Mutational analysis of a minibinder designed against a phage RusA

The target was the crossover junction endodeoxyribonuclease RusA from an uncultured Caudovirales phage. The site lay along the edge of a target β-sheet, where hydrophobic side chains were interspersed with polar ones and bordered by charged residues. All structures and binding effects described here were computed, and experiments might show otherwise.

Target sequence: MIATLQLPLTPSMNTYWRNFRGRTVLSQAGRDYKLAVQEYVTINNIPSFGSSRLHAIITVFPRDKRKIDLDNRLKGLFDALQDAGVYDDDSQFDLIQIARGKIKPGGGCTIVINELSE

Starting sequence of the 67-residue binder: QVEIMFLVKKKNSERVVKEISKNLDVGIEVELNPDTAYIILVYDADDEEALEKYQQEAFRIVLKALQ

Predicted starting complex, target first:
């Protein structure tokens, strides 16, 4: 089974979470991103992989030439997809590939999730 | 410059690096964490339009190393 998702650019970890009275909490940007992912999954009928072993191929499209930290973008993406029910736990990924794509107005993120098979 | 990063289980990192080195002429940077490793392939080419080709090629090689 395979799913291809075209999602908004994930907020950075520094923006996705914020400190409130010494506690780390989900920011408004983090809440908005999770809602967008949930809506995408619902509208596009993205299947659930359950507890299967998974591979992911991720392309991050920056909005400009500023440097972005690719690994810093993964945690928010995987958190949102898990909450949307695409898979049970991000520990299911045996292989994750990430690459930087071309600059795109507004930025973006493509993820291809593939069920591990022989 | 084109960069492709793989996140794998730490126990597989040496096997993955060896297979990459054997099959590709690219720079390899490794960051080890407690349970995982980031393996970064750095291509000399500035041809970002060939990114999909590089991704497919690298994915095939890394997947072979994990089997």
């Amino acid at each position: 089974m395979i799913a291809t998702l075209q999602l908004p650019l994930t907020p950075s970890m520094n923006t996705y979470w914020r400190n409130f009275r010494g506690r780390t909490v989900l920011s408004q940007a983090g809440r908005d991103y999770k809602l967008a992912v949930q809506e995408y999954v619902t509208i596009n009928n993205i299947p659930s992989f359950g507890s299967s072993r998974l591979h992911a191929i991720i392309t991050v499209f920056p909005r400009d030439k500023r440097k972005i930290d690719l690994d810093n973008r993964l945690k928010g993406l995987f958190d949102a997809l898990q909450d949307a029910g695409v898979y049970d736990d991000d520990s299911q990924f045996d292989l994750i590939q990430i690459a930087r794509g071309k600059i795109k107005p507004g930025g973006g993120c493509t993820i291809v999730i593939n069920e591990l098979s022989e | 410059q084109v960069e492709i990063m793989f996140l794998v289980k730490k126990k597989n990192s040496e096997r993955v690096v060896k297979e990459i080195s054997k099959n590709l002429d690219v720079g390899i940077e490794v960051e080890l964490n407690p349970d995982t490793a980031y393996i970064i392939l750095v291509y000399d080419a500035d041809d970002e339009e060939a990114l999909e080709k590089y991704q497919q090629e690298a994915f095939r090689i890394v997947l072979k190393a994990l089997q």

In the starting model, Met5 and Leu7 in the binder's first strand formed backbone hydrogen bonds with target Ile98 and Ile96, while its second helix lay across the adjoining sheet face. Each trial was made from, and compared with, the best design up to that point, called the reference.

In trial 1, I4V and M5I in the first strand were predicted to leave the binder holding the target much less tightly. Binder Ile4 had rested against target Gln97, and binder Met5 against target Leu70 and Ile98. The variant could not be placed reliably on the target, so the effect of shortening one side chain could not be separated from that of branching the other.

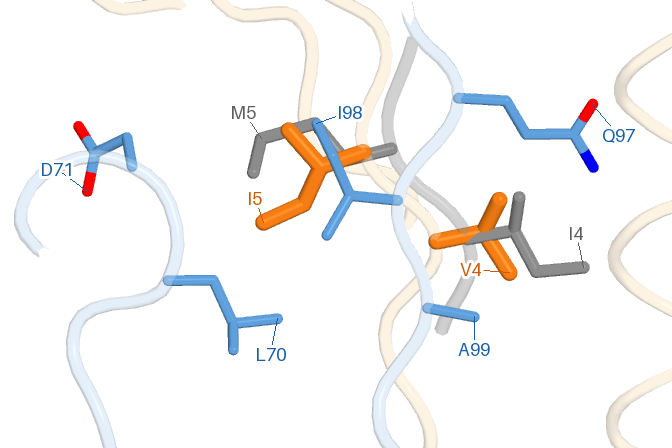
I4V and M5I near target Leu70, Asp71, Gln97, Ile98 and Ala99, with old side chains in gray, new ones in orange and target residues in blue. The close-ups each come from a single predicted structure, whose polar contacts are dashed; only those that persist from model to model count as bonds in the text.

In trial 2, the complex bearing I4V alone was computed to be much looser than the reference complex. Valine is one carbon smaller than isoleucine and may have covered target Gln97 less well in this design. The binding arrangement was again uncertain, leaving no contacts to explain so large an effect.

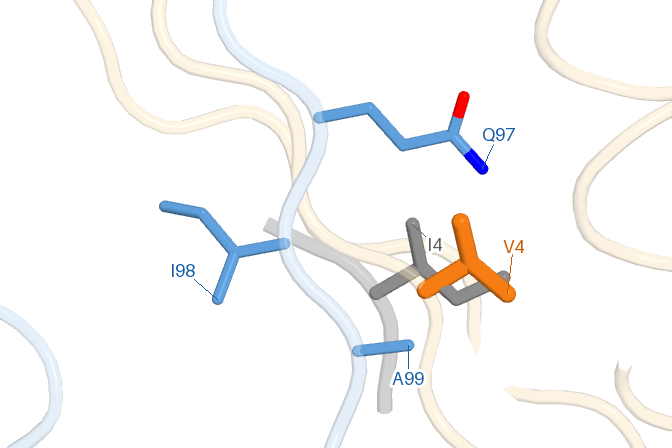
I4V beside target Gln97, Ile98 and Ala99.

Introducing I4V together with L7F in trial 3 decreased the predicted affinity. Binder Leu7 had met target Ile96 through both backbone and side chain. The loss was milder than with I4V alone, but without a dependable model of the complex, the role of the larger aromatic side chain remained unclear.

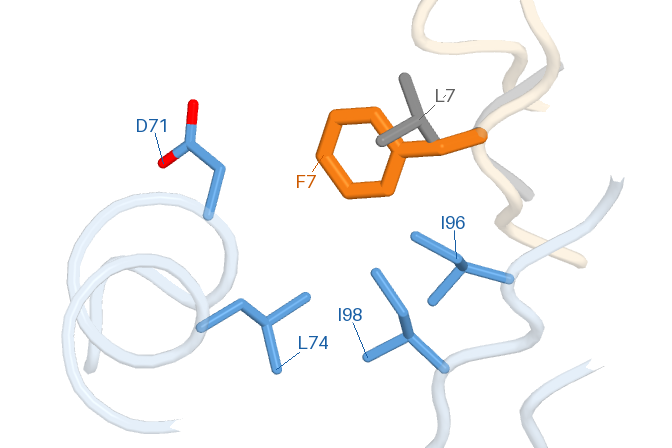
L7F among target Asp71, Leu74, Ile96 and Ile98.

In trial 4, E49M in a loop and Q55E in the second helix were expected to weaken binding greatly. Binder Glu49 had formed a salt bridge with target Lys102. Binder Gln55 had hydrogen-bonded to target Thr59 and, through its backbone, to Gln97, while lying against Gln97 and Ala99. No convincing placement emerged. Removing a paired charge and adding a possibly unpaired one could both have been costly.

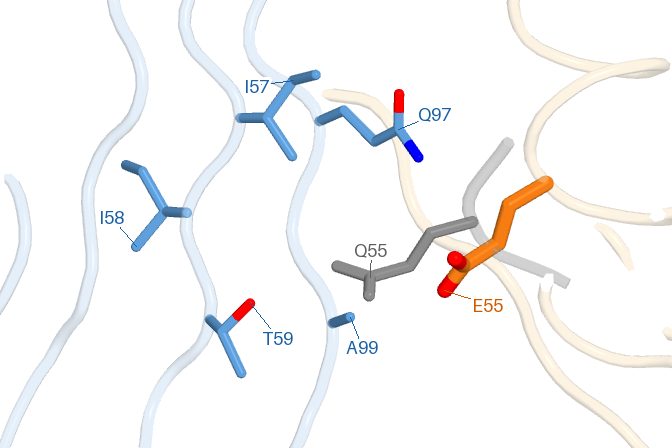
Q55E near target Ile57, Thr59, Gln97 and Ala99.

With Q55Y in trial 5, the modelled complex was far looser than with the reference, and the binder's position was uncertain. A rigid tyrosine ring probably could not fit where the slender glutamine had lain among target Thr59, Gln97 and Ala99, or reproduce its amide hydrogen bonding.

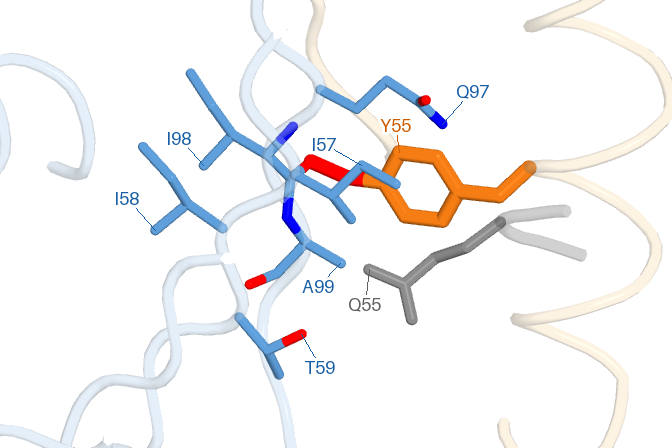
Q55Y near target Ile57, Thr59, Gln97 and Ala99.

Introducing L7I into the first strand in trial 6 greatly increased the predicted affinity, and the variant became the reference. Binder Ile7 retained the backbone hydrogen bond and side-chain contact with target Ile96. Binder Gln55 gained a hydrogen bond to target Gln97, whereas binder Met5 and Phe59 lost their packing with target Leu70 and Gln97, respectively. The local contacts did not explain the gain, but β-branched residues favor strand conformations, so isoleucine may have steadied the pairing at this position.

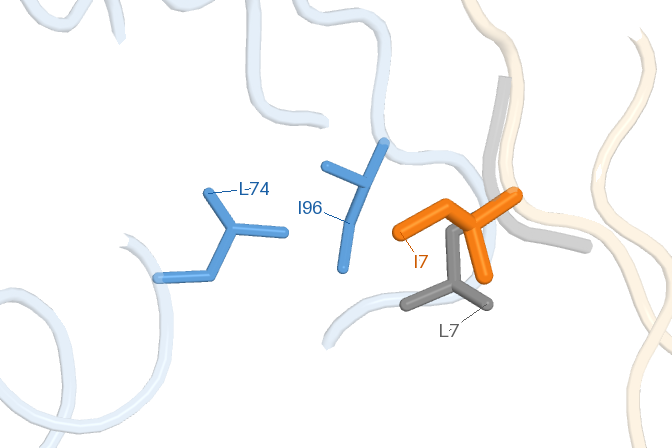
L7I beside target Leu74 and Ile96.

In trial 7, M5K in the first strand and Y38F in the third were predicted to leave binding much weaker. Binder Met5 had paired with and leaned on target Ile98, and binder Tyr38 had contacted target Asp71. The variant had no reliable binding arrangement. A charge beside Ile98 and the loss of a hydroxyl near Asp71 were both plausible penalties, though neither was tested alone.

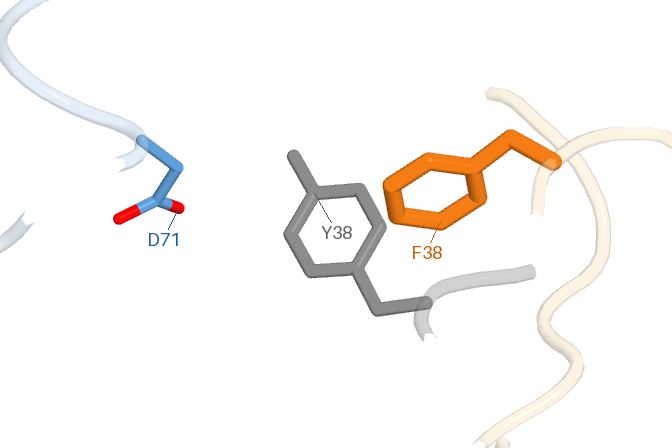
Y38F beside target Asp71, with the variant superimposed on the earlier design's pose.

The complex bearing E3H, early in the first strand, was computed in trial 8 to be looser than the reference complex. Both side chains only grazed target Ile98, Ala99 and Arg100, so the contacts offered no explanation. Glutamate may have supplied a longer-range attraction to the arginine that a mostly neutral histidine lacked.

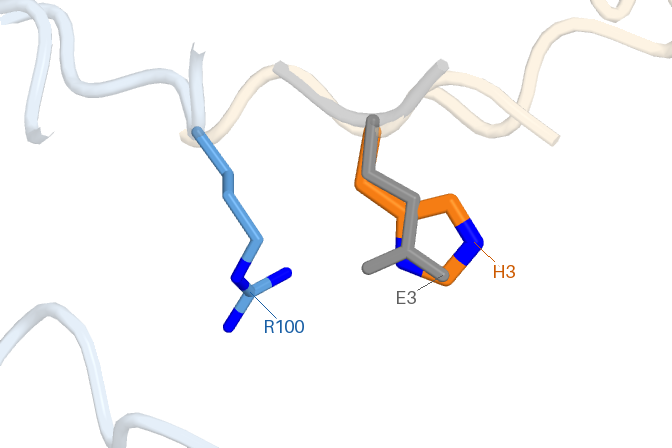
E3H near target Arg100.

Introducing F6G and Q55F in trial 9 sharply decreased the predicted affinity. Binder Phe6, in the first strand, had covered target Leu95 and Gln97, and binder Gln55 had hydrogen-bonded to target Thr59 and Gln97. Glycine offers no side chain for packing, and a phenyl ring cannot replace an amide's hydrogen bonds. Either change might explain why no trustworthy complex was obtained.

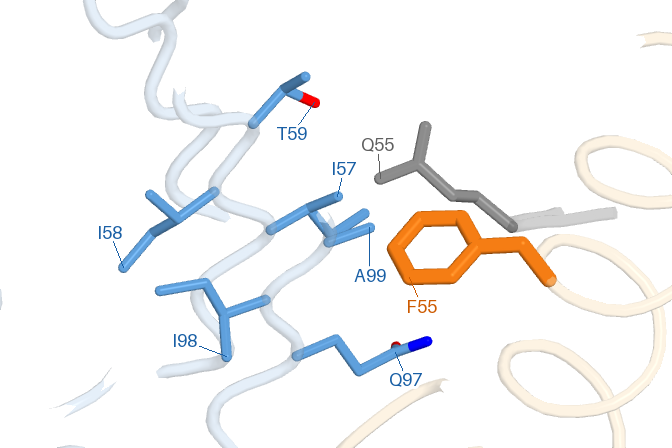
Q55F near target Ile57, Thr59, Gln97 and Ala99.

In trial 10, F59T in the second helix was expected to leave the binder less tightly bound. Phenylalanine had spanned target His55, Ile57 and Leu95, whereas threonine touched and hydrogen-bonded to target Gln97. Binder Ile4 lost its packing against that glutamine, and binder Gln55 lost both its backbone bond to it and its bond to target Thr59. Binder Glu48 gained a salt bridge with target Lys102 and binder Leu63 reached target Leu95, but these apparently did not make up for the ring's broad coverage.

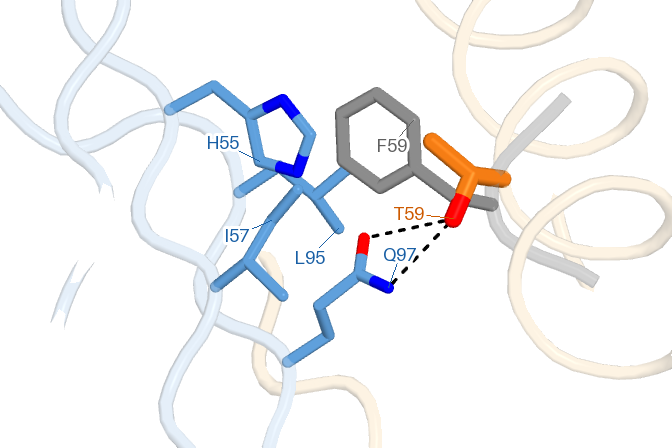
F59T among target His55, Ile57, Leu95 and Gln97.

With L51Q and V62I in the second helix, the modelled complex in trial 11 was looser than with the reference. Binder Leu51 had brushed target Thr59 and Ala99 through Gly101, while glutamine brushed only Arg100. Binder Ile62 met target Leu95 as valine had. The first strand gained packing, but binder Gln55 lost its hydrogen bonds to target Thr59 and Gln97. This suggested a shifted helix, for which neither mutation could be singled out.

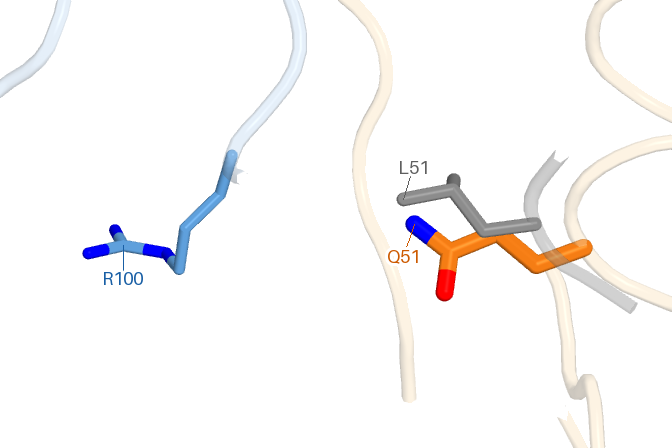
L51Q near target Arg100, with the old binder superimposed on the new pose.

Introducing F6L in trial 12 increased the predicted affinity, and it joined L7I in the reference. Leucine preserved the contacts with target Leu95 and Gln97. Binder Gln55 gained a hydrogen bond to the backbone of target Ile58, and binder Leu66 moved its contact from target Leu95 to Asp94. The smaller hydrophobic side chain may have let strand and helix settle more comfortably on the sheet.

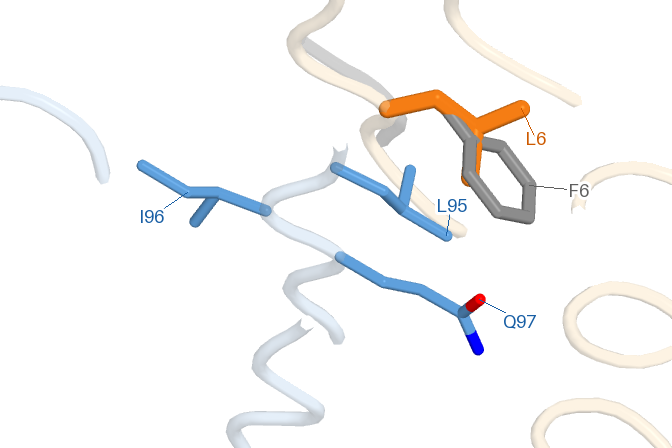
F6L beside target Leu95, Ile96 and Gln97.

In trial 13, E49A and L51F were predicted to leave the binder much less tightly bound. Binder Glu49 made only glancing contact with target Lys102 in this reference, and alanine had no consistent partner. At binder position 51, packing moved from target Ala99 to Thr59. Binder Gln55 lost hydrogen bonds to target Ile58 and Gln97, and binder Leu66 left target Asp94, although binder Met5 reached target Asp71. The ring may have crowded the helix, but the lost charge could also have mattered.

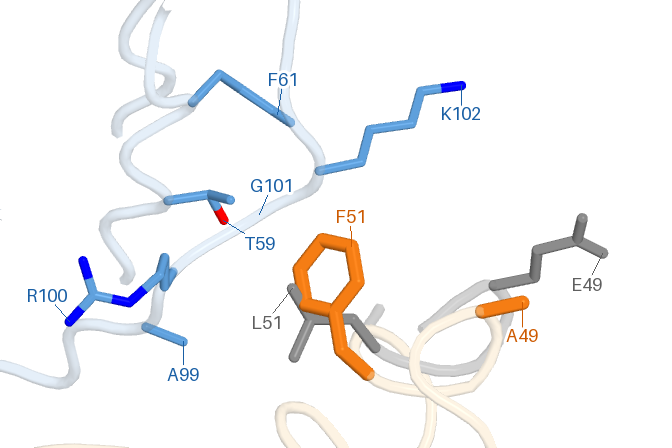
E49A and L51F near target Thr59, Phe61, Ala99, Arg100 and Lys102.

In trial 14, the complex bearing Y38K and L66I was computed to be tighter than the reference complex, and both mutations were carried forward. Binder Lys38 formed a salt bridge with target Asp71, which tyrosine had merely rested against. Binder Ile66, at the end of the second helix, touched target Leu95 as well as Asp94. Binder Met5 and Phe59 gained contacts with target Asp71 and Leu116, respectively. Binder Lys9 lost its salt bridge with target Asp94, and binder Ile7 and Gln55 lost packing with target Ile96 and Ala99. The new charge pair and the wider packing could each have contributed.

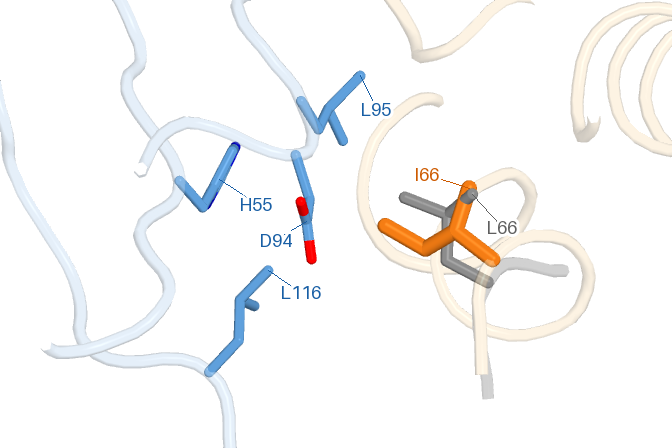
L66I among target His55, Asp94, Leu95 and Leu116.

Introducing L51K in trial 15 left the predicted affinity essentially unchanged, and the reference was retained. Lysine gave up leucine's contact with target Ala99 and only skimmed Arg100. Binder Glu49 lost its salt bridge with target Lys102, and binder Gln55 lost packing with target Ile57 and a hydrogen bond to Gln97. These losses may have been offset in the first strand, where binder Glu3 formed a salt bridge with target Arg100, and binder Ile4 and Met5 met target Gln97 and Leu70.

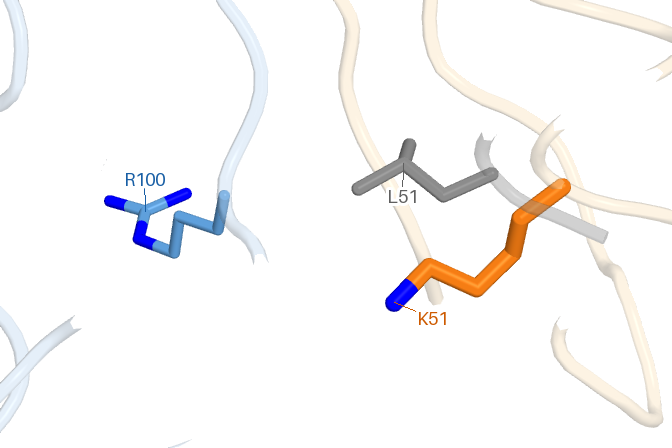
L51K near target Arg100, with the old binder superimposed on the new pose.

In trial 16, I4V was expected to leave binding about as tight as before, and it was not adopted. Both isoleucine and valine made only marginal contact with target Ile98 and Ala99. The contrast with trial 2 suggested that the extra carbon mattered less once binder Ile4 no longer rested on target Gln97 and other positions had changed.

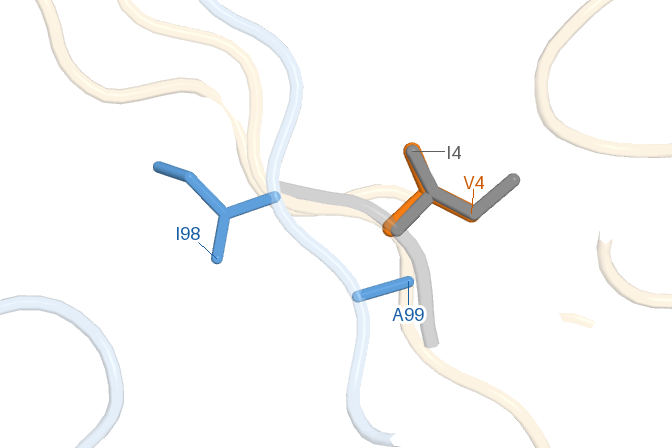
I4V beside target Ile98 and Ala99.

With K38E in trial 17, the modelled complex was looser than with the reference. The third strand's salt bridge to target Asp71 gave way to two negative charges in close proximity. This single mutation supported a preference for positive over negative charge here, although it could not distinguish lost attraction from added repulsion.

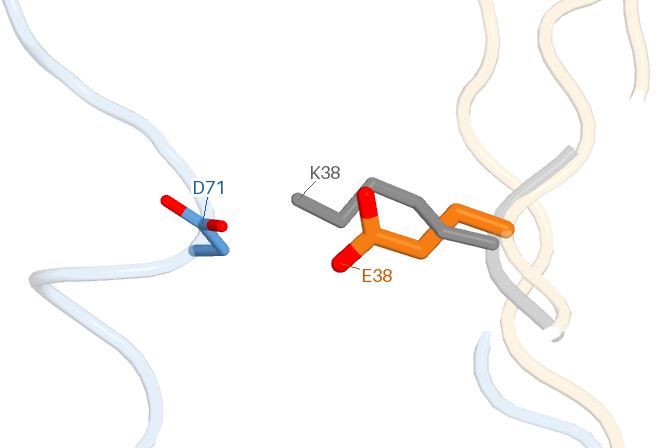
K38E beside target Asp71.

Introducing L51Y in trial 18 greatly decreased the predicted affinity. In place of leucine's contact with target Ala99, tyrosine lay against Arg100 and hydrogen-bonded to its backbone. Binder Met5 gained packing with target Leu70, and binder Ile7 with target Ile96 and Ile98. Binder Glu49 and Gln55 lost the same interactions as with the tolerated L51K, so those losses alone did not explain the result. A bulky ring was perhaps harder to accommodate than a flexible lysine, consistent with trial 13.

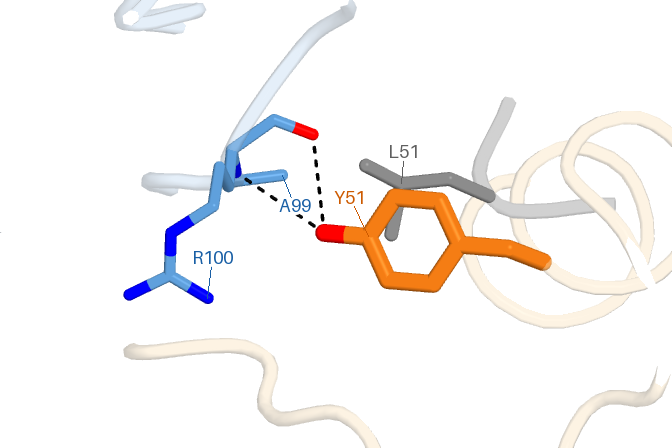
L51Y near target Ala99 and Arg100, with the old binder superimposed on the new pose.

The best design overall came from trial 14 and carried F6L, L7I, Y38K and L66I. It was predicted to bind far more tightly than the starting design, and its interface was modelled with confidence.

Final binder sequence: QVEIMLIVKKKNSERVVKEISKNLDVGIEVELNPDTAKIILVYDADDEEALEKYQQEAFRIVLKAIQ

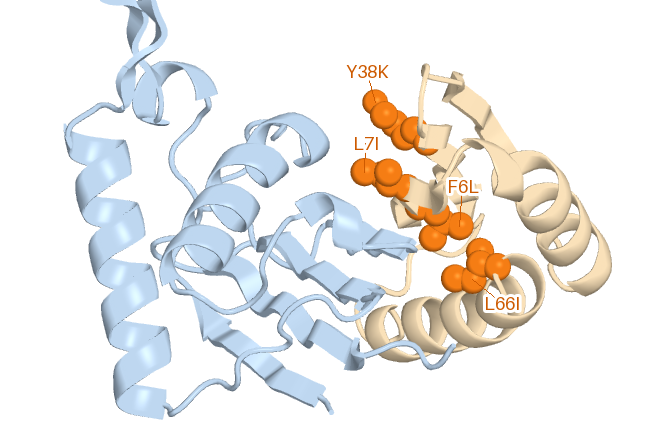
The whole final complex, with the target in pale blue, the binder in pale orange and the side chains that differed from the start as orange spheres.

Taken together, the predictions favored a binder strand paired with target Ile96 and Ile98, with methionine retained at position 5, leucine at 6 over target Leu95 and Gln97, and isoleucine at 7. On the binder helix, they favored glutamine at 55 for hydrogen bonding to target Gln97, phenylalanine at 59 over target His55, Leu95 and Leu116, and aliphatic residues at 62 and 66 around Leu95. At the margins, the favored design set binder Lys38 against target Asp71, binder Glu49 against target Lys102, and binder Lys9 against target Asp94 and the Ser91 backbone. Binder position 51 accepted leucine or lysine.

The predictions disfavored aromatic rings at binder positions 51 and 55, threonine at 59, a negative charge at 38 and histidine in place of Glu3. Replacing Met5, or placing glycine at 6 or glutamate at 55, appeared unfavorable only on the evidence of paired mutations. Shortening binder Ile4 brought no predicted benefit, and its cost depended on the rest of the design.